# Fitting a minibinder to an SMI1/KNR4 family protein

A tryptophan, with its broad indole ring, sits in a loop of our target, an SMI1/KNR4 family protein from Gemmataceae (possibly just one domain of it). What should a 65-residue minibinder place around it? All structures and outcomes here are computed rather than measured, so every verdict on binding is a prediction from a modelled interface.

The target: MGAEIWDVNRFGPLTEDRLVAFESELGASFPDEYRAFLLQHNGGVPNRGTFNIPGEDGGERPFHCFFALHDAPWNDSTPEGSQGFPLQAALADFRADGGPAEVLPVGKDWSGSYVCVGLAGNDRGQVLYYDHGTEQLVRLADSLAAFVAGLREP

The starting binder: MSEEEELREVFVKAFLDAIRLYLRRYRNDPEKRRAIKALFRKKIEKYRGFLTEEDIRRLRELVAQ

The two are predicted to dock like this:
Amino acid sequence: MGAEIWDVNRFGPLTEDRLVAFESELGASFPDEYRAFLLQHNGGVPNRGTFNIPGEDGGERPFHCFFALHDAPWNDSTPEGSQGFPLQAALADFRADGGPAEVLPVGKDWSGSYVCVGLAGNDRGQVLYYDHGTEQLVRLADSLAAFVAGLREP
Amino acid sequence: MSEEEELREVFVKAFLDAIRLYLRRYRNDPEKRRAIKALFRKKIEKYRGFLTEEDIRRLRELVAQ
């Protein structure tokens, strides 16, 4: 029984044209699975969010929300605003936090660390975790579907 | 319950669950425990205008543990 994603398309559904424009700005194409995820969900909040950092004692983390690609006004002082954190703004913050160019932040946990997808190489399409405090990148799952299916109640 | 009220309840549940997870995770690490408590207090203030007074009390009480 996998996680259900709520609050999808809160800031409007994503168009192909907007997605292509962002890929052009990024200088990379999205992995097919993430591209499909954005077109279907554009953001969203899983109804359960516990995941594990593999091999780490106390490695449980509380996932918060997926970023949404949109240009609407937003306000991160409300759950709607916070859960509609624009992907382009998240990417800018991620790079400022030392995030490597080969991954794209696609969501955040409650501590402000990032869940990412690989954009290139052997990690393409895989899900990784970037801990903003240690600046370490660790692999979480083989695919976004596997990551979402593995989300649990605390 | 309205859609907005349901979204608030989901958010508050997730917030409480996150606090529980991190306080349990750092149960033996006083420095990280202090840091994460400060982070959660800041998040409570960030969302104050959305949260009910009861939600704020529940969140603050849990962070204080």
């Amino acid at each position: 029984m996998g996680a259900e994603i709520w609050d999808v398309n809160r800031f409007g559904p994503l168009t192909e044209d907007r997605l292509v424009a962002f890929e052009s700005e990024l200088g990379a194409s999205f992995p097919d699975e993430y591209r499909a995820f954005l077109l279907q969900h554009n953001g969203g909040v899983p109804n359960r969010g516990t995941f594990n950092i593999p091999g780490e004692d106390g490695g449980e983390r509380p996932f918060h929300c997926f970023f949404a690609l949109h240009d609407a006004p937003w306000n991160d002082s409300t759950p709607e605003g916070s859960q509609g954190f624009p992907l382009q703004a998240a990417l800018a913050d991620f790079r400022a936090d030392g995030g490597p160019a080969e991954v794209l932040p696609v969501g955040k946990d409650w501590s402000g660390s990032y869940v990412c997808v690989g954009l290139a190489g052997n990690d393409r399409g895989q899900v990784l975790y970037y801990d903003h405090g240690t600046e370490q990148l660790v692999r979480l799952a083989d695919s976004l579907a596997a990551f979402v299916a593995g989300l649990r109640e605390p | 319950m309205s859609e907005e009220e349901e979204l608030r309840e989901v958010f508050v549940k997730a917030f409480l669950d996150a606090i529980r997870l991190y306080l349990r995770r750092y149960r033996n690490d006083p420095e990280k425990r202090r840091a994460i408590k400060a982070l959660f207090r800041k998040k409570i203030e960030k969302y104050r205008g959305f949260l009910t007074e009861e939600d704020i009390r529940r969140l603050r009480e849990l962070v204080a543990q």

That tryptophan is the target's W110, and the binder meets it with F11, A14, F15 and A18 from helix 1 and K43 from helix 2. Helix 1 stretches from the target's W6 and D7 to its E60, R61 and P62, while helix 2 reaches the target's loop around D76 and P79. Each candidate mutates the running best, initially this starting binder.

## L7N/L21F/K43R

How would you characterise the effect of L7N/L21F/K43R? Unfavourable: predicted binding suffers, and the starting binder stays. Its L7 touches the target's D7, L21 the target's E60, P62 and P154, and K43 the target's W110. The candidate cannot be placed reliably, so we cannot tell which mutation is responsible.

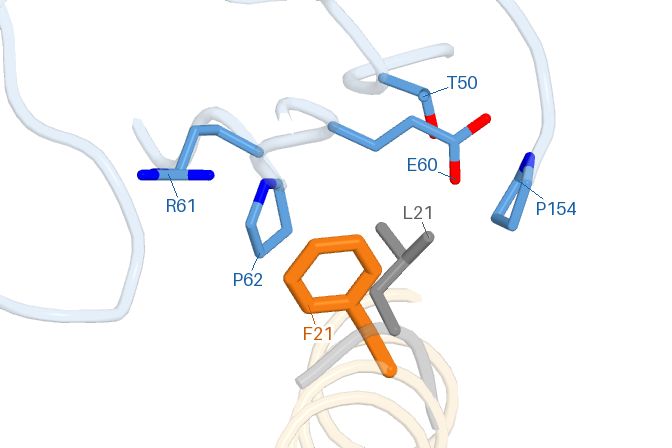
L21F beside the target's E60, P62 and P154, with the old side chain gray, the new one orange and target residues blue. These views use one predicted model apiece and draw its polar contacts as dashes; the text goes by what most predictions agree on, which may be fewer bonds.

## F11M/Y22N

Does F11M/Y22N improve binding? No, it is predicted to make binding worse, and we discard it. The binder's F11 lies against the target's P79 and W110, and Y22 hydrogen-bonds to the target's D109 and S111. Asparagine may be too short to do likewise, but the new arrangement is uncertain and both rings go together.

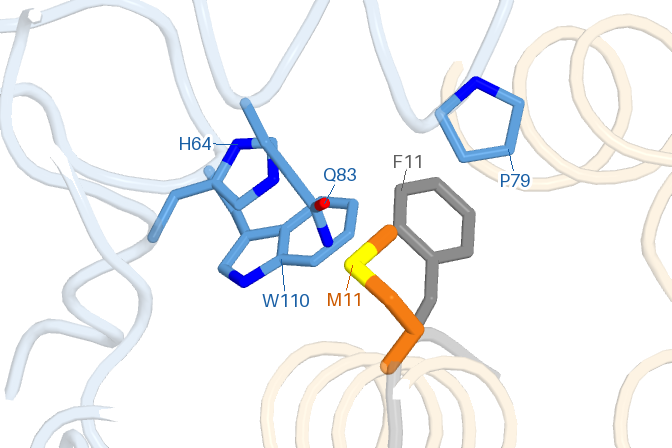
F11M with the target's P79 and W110.

## K43F

What verdict describes the predicted binding consequence of K43F? Decline, so lysine stays. In helix 2, the binder's K43 rests against the target's W110. A flexible chain with a charged tip may suit that indole better than a rigid ring, though no dependable model of the candidate confirms this.

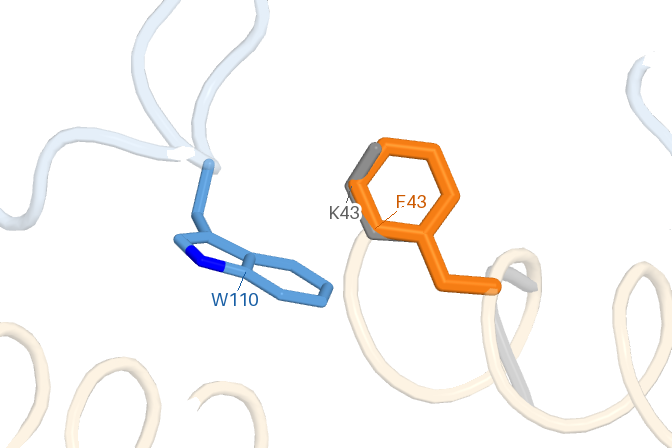
K43F, laid onto the earlier design's pose, beside the target's W110.

## F11A/L39A/F50L

How does F11A/L39A/F50L stack up against the running best? Behind it in predicted binding, so it is dropped. The binder's F11 and F50 share the target's P79, and L39 touches the target's S111. All three side chains shrink, plausibly costing buried surface, but the resulting complex is too uncertain to inspect.

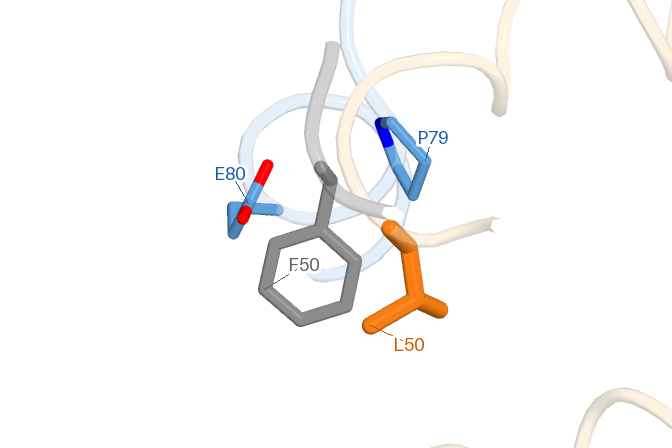
F50L near the target's P79 and E80.

## E3Q/Y22H

Which direction does predicted binding move with E3Q/Y22H? Downward, and neither mutation is kept. The binder's E3 has no steady partner, whereas Y22 touches the target's R61 and P62 besides making its hydrogen bonds. Suspicion therefore falls on losing tyrosine, although the candidate finds no convincing placement and the mutation is not isolated.

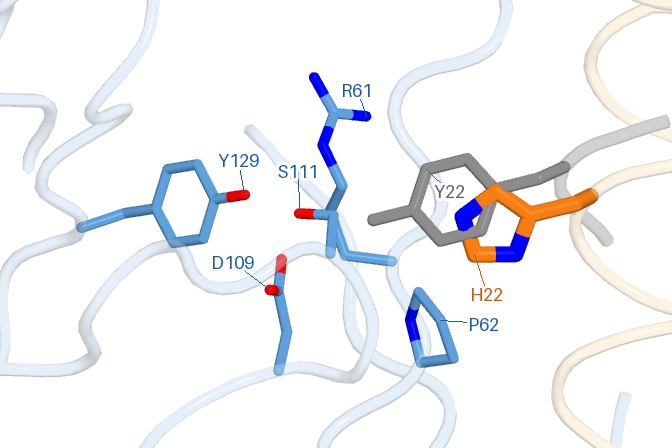
Y22H among the target's R61, P62, D109 and S111.

## L7E/A14Q/F15W

What is the effect of L7E/A14Q/F15W? Predicted binding suffers, and the starting binder remains. Glutamate could repel the target's D7, which the binder's L7 touches, while larger side chains at 14 and 15 could crowd the target's W110. Without a trustworthy model, both ideas are guesses.

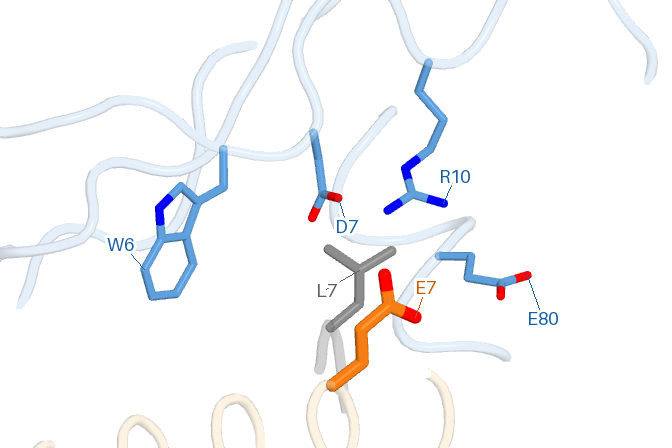
L7E near the target's W6, D7 and E80.

## E4R/A14L

Does E4R/A14L improve binding? Yes, by prediction, and it becomes the running best. The binder's E4 sat near the target's equally negative E80; arginine forms a salt bridge with it. Leucine at 14 keeps alanine's contact with the target's W110 and reaches its R48. The binder's V10 and K13 also engage the target's N47, while some contacts with the target's S77 to P79 lapse. Either mutation could supply the gain.

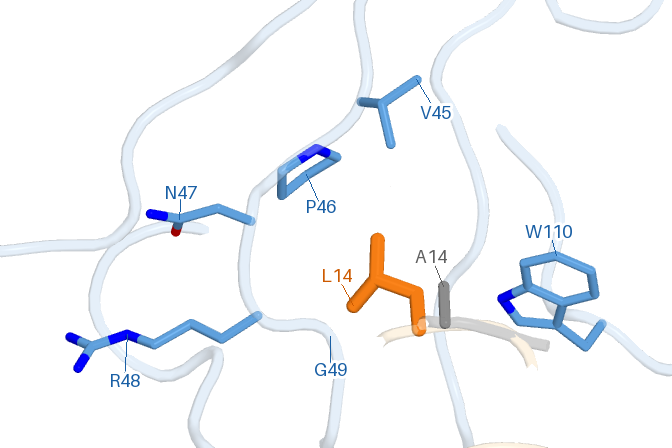
A14L with the target's N47, R48 and W110.

## F15M

What is predicted for binding with F15M? Improvement, and we carry it forward. Both side chains touch the target's W110, but now the binder's F40 does too. The binder's F11 regains the target's P79, and K46 hydrogen-bonds to the backbone of the target's D76. Slender, flexible methionine probably lets both helices settle around the indole.

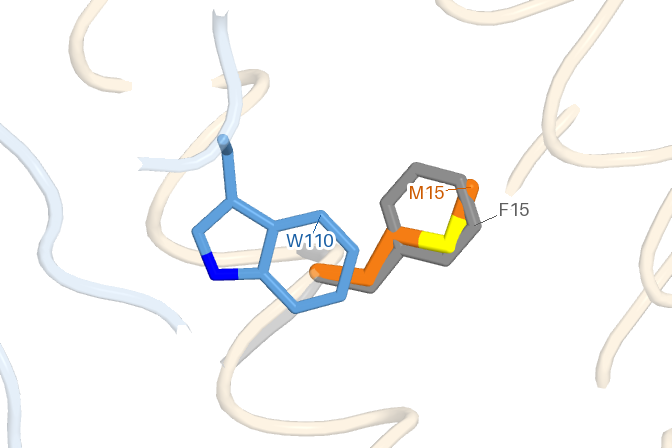
F15M against the target's W110.

## V10L

How does V10L compare with the running best? It is ahead in predicted binding and takes over. Like valine, leucine at this helix 1 position touches the target's W6 and N47. The binder's L7 now meets the target's W6 too, though L14 loses the target's R48. Leucine's extra reach may fill the space more snugly.

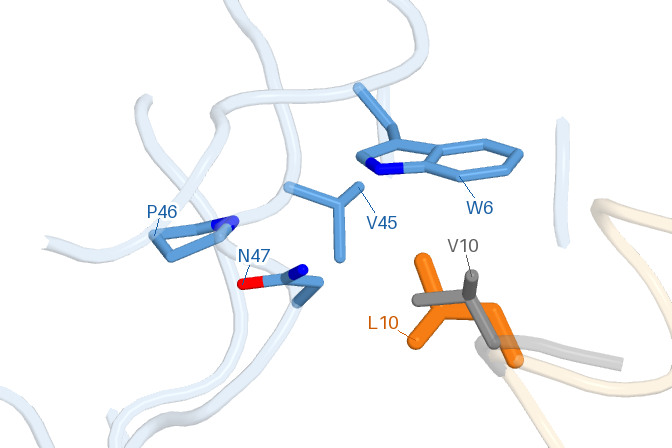
V10L with the target's W6 and N47.

## L7F/E9Q/L21I

Which way does predicted binding go with L7F/E9Q/L21I? Upward, and all three are kept. Phenylalanine at 7 adds the target's V45 to its W6 and D7. Isoleucine at 21 adds the target's T50 and P154 to its E60, R61 and P62. Position 9 has no steady contact either way, and the binder's L14 shifts from the target's W110 to its R48. Broader nonpolar contact is a likely explanation, but the credit cannot be divided.

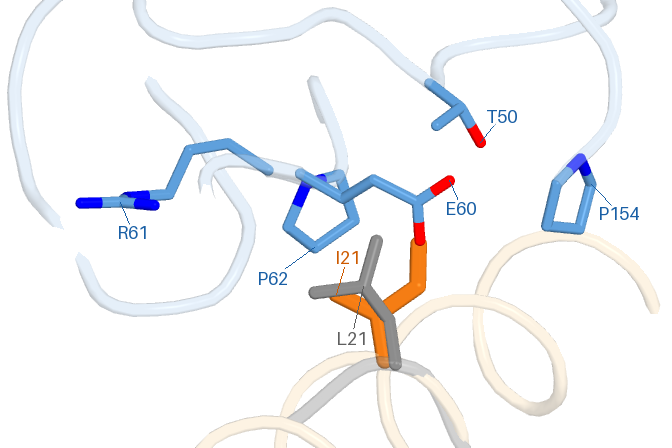
L21I among the target's T50, E60, R61, P62 and P154.

## F7L/L14A/M15F

How would you characterise F7L/L14A/M15F? Strongly unfavourable: predicted binding falls far, and the running best stands. Position 7 loses the target's V45, and 14 trades the target's R48 for its W110. Phenylalanine at 15 still touches that tryptophan, but the binder's Y22 and F40 no longer do, and Y22 loses its hydrogen bond to the backbone of the target's S111. This fits the idea that a ring at 15 obstructs its neighbours, without isolating it.

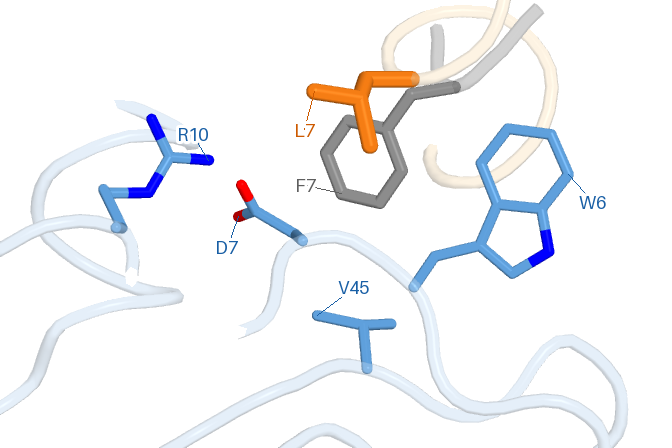
F7L near the target's W6, D7 and V45.

## A18W

Does A18W improve binding? No, predicted binding is far worse, so alanine stays. Tryptophan keeps alanine's contacts with the target's P62 and W110 and even hydrogen-bonds to its S111. Along helix 1, however, the binder's F7, L14 and I21 lose the target's W6, R48 and R61 respectively. The bulky ring probably displaces the helix, which new contacts elsewhere fail to offset.

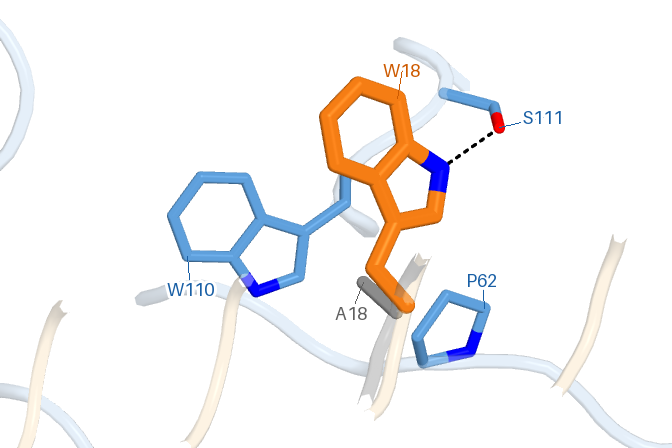
A18W with the target's P62, W110 and S111.

## R4K

What verdict sums up the predicted change in binding with R4K? None, roughly speaking, and arginine remains. By now the binder's R4 lies near the target's positive R10 instead of bridging to its E80, and lysine has no steady partner. This end of helix 1 seems to contribute little directly.

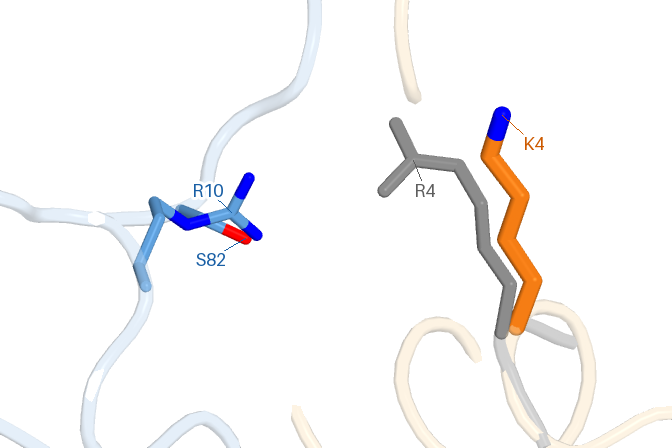
R4K near the target's R10 and S82.

## R4E/F7L/L14A

Where does R4E/F7L/L14A stand against the running best? Behind it in predicted binding, so we set it aside. Glutamate at 4 finds no steady partner, leucine at 7 gives up the target's W6 and V45, and alanine at 14 exchanges the target's R48 for its W110. The drop is smaller than with F7L/L14A/M15F, consistent with methionine at 15 helping, though position 4 also differs.

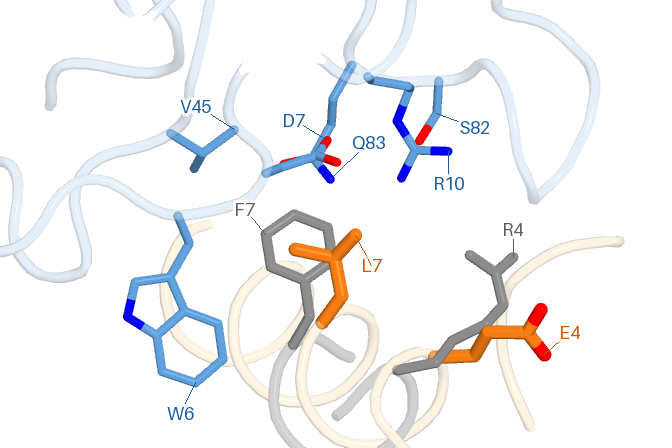
F7L and R4E near the target's W6, D7, R10 and V45.

## L14I

Which direction does predicted binding take with L14I? Steeply downward, and leucine is retained. Isoleucine touches the target's W110 instead of its R48, and the binder's K43 loses its hydrogen bond to that tryptophan's backbone. The two side chains are isomers, so shape is the likely cause: isoleucine branches closer to the helix.

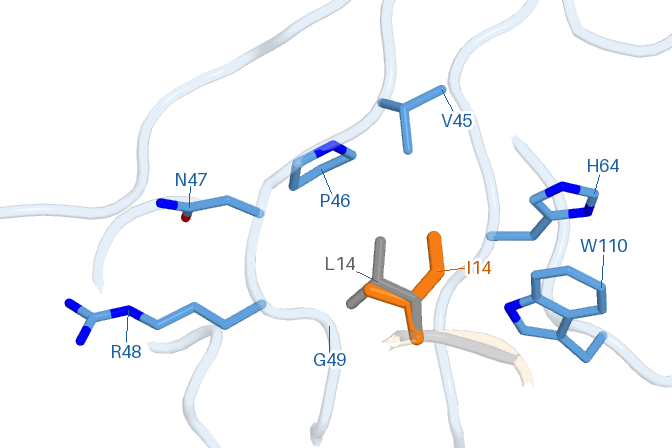
L14I with the target's R48 and W110.

## L10F

What effect does L10F have? Predicted binding suffers badly, and we keep leucine. Phenylalanine adds the target's V45 to its W6 and N47, but the binder's E6 and F7 lose the target's W6. The binder's F7 also leaves the target's D7 for its P79 and E80. The new ring appears to push its neighbours aside.

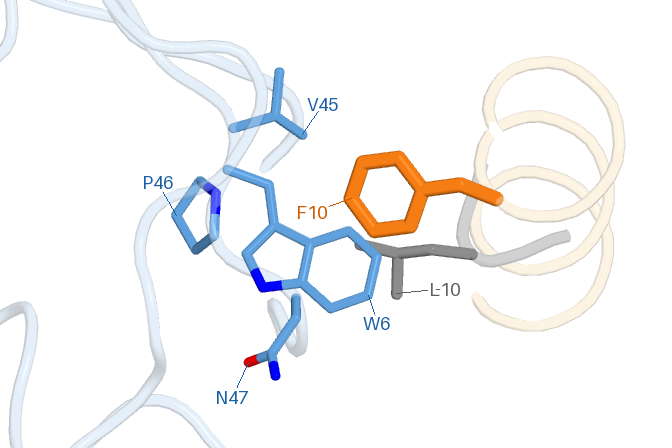
L10F with the target's W6, V45 and N47.

## E3I/L14K/R24K

Does E3I/L14K/R24K improve binding? No, the prediction is worse, and the running best holds. Position 3 loses a faint contact with the target's W6, and 24 loses its salt bridge to the target's E60. Lysine at 14 leaves the target's R48, touches its V45 and hydrogen-bonds to its backbone at P46, F63 and H64. Those bonds may not repay burying a charge, but the lost salt bridge could matter too.

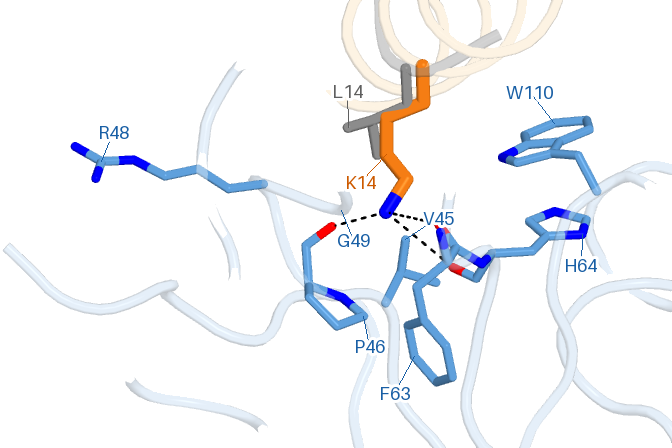
L14K among the target's V45, P46, F63 and H64.

## What this target wants

The overall best carries E4R/L7F/E9Q/V10L/A14L/F15M/L21I. It has a confidently modelled interface and is predicted to bind far better than the start.

Its sequence: MSEREEFRQLFVKLMLDAIRIYLRRYRNDPEKRRAIKALFRKKIEKYRGFLTEEDIRRLRELVAQ

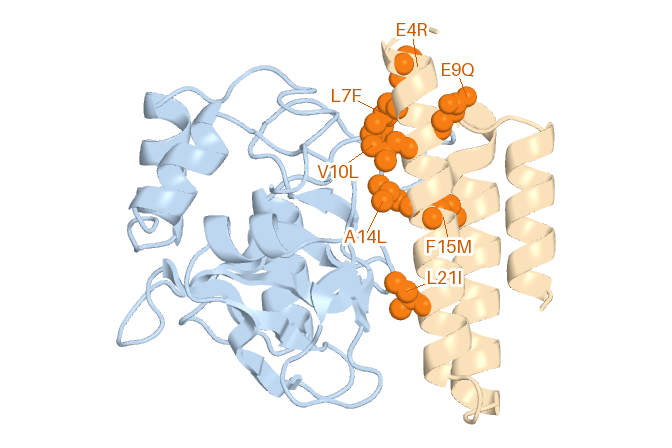
The whole final complex, with the target pale blue, the binder pale orange and side chains that differ from the start as orange spheres.

The predictions favor surrounding the target's W110 with well-fitted side chains: flexible methionine at binder position 15, small alanine at 18 and lysine at 43, alongside F11, Y22 and F40. Along helix 1, they favor leucine at 10 against the target's W6 and N47, and leucine at 14 against its R48. The binder's F7, near the target's V45, and I21, over the target's P62, also appear to fit, though neither was tested alone.

The model retains Y22's hydrogen bonds to the target's S111, plus salt bridges from the binder's K13, R24, R25 and K46 to the target's E153, E60, E56 and D76 respectively. Binder position 4 accepts either arginine or lysine.

The predictions disfavor phenylalanine at binder positions 10, 15 and 43, tryptophan at 18 and isoleucine at 14. Above all, they warn against a side chain that gains a contact of its own while dislodging its neighbours.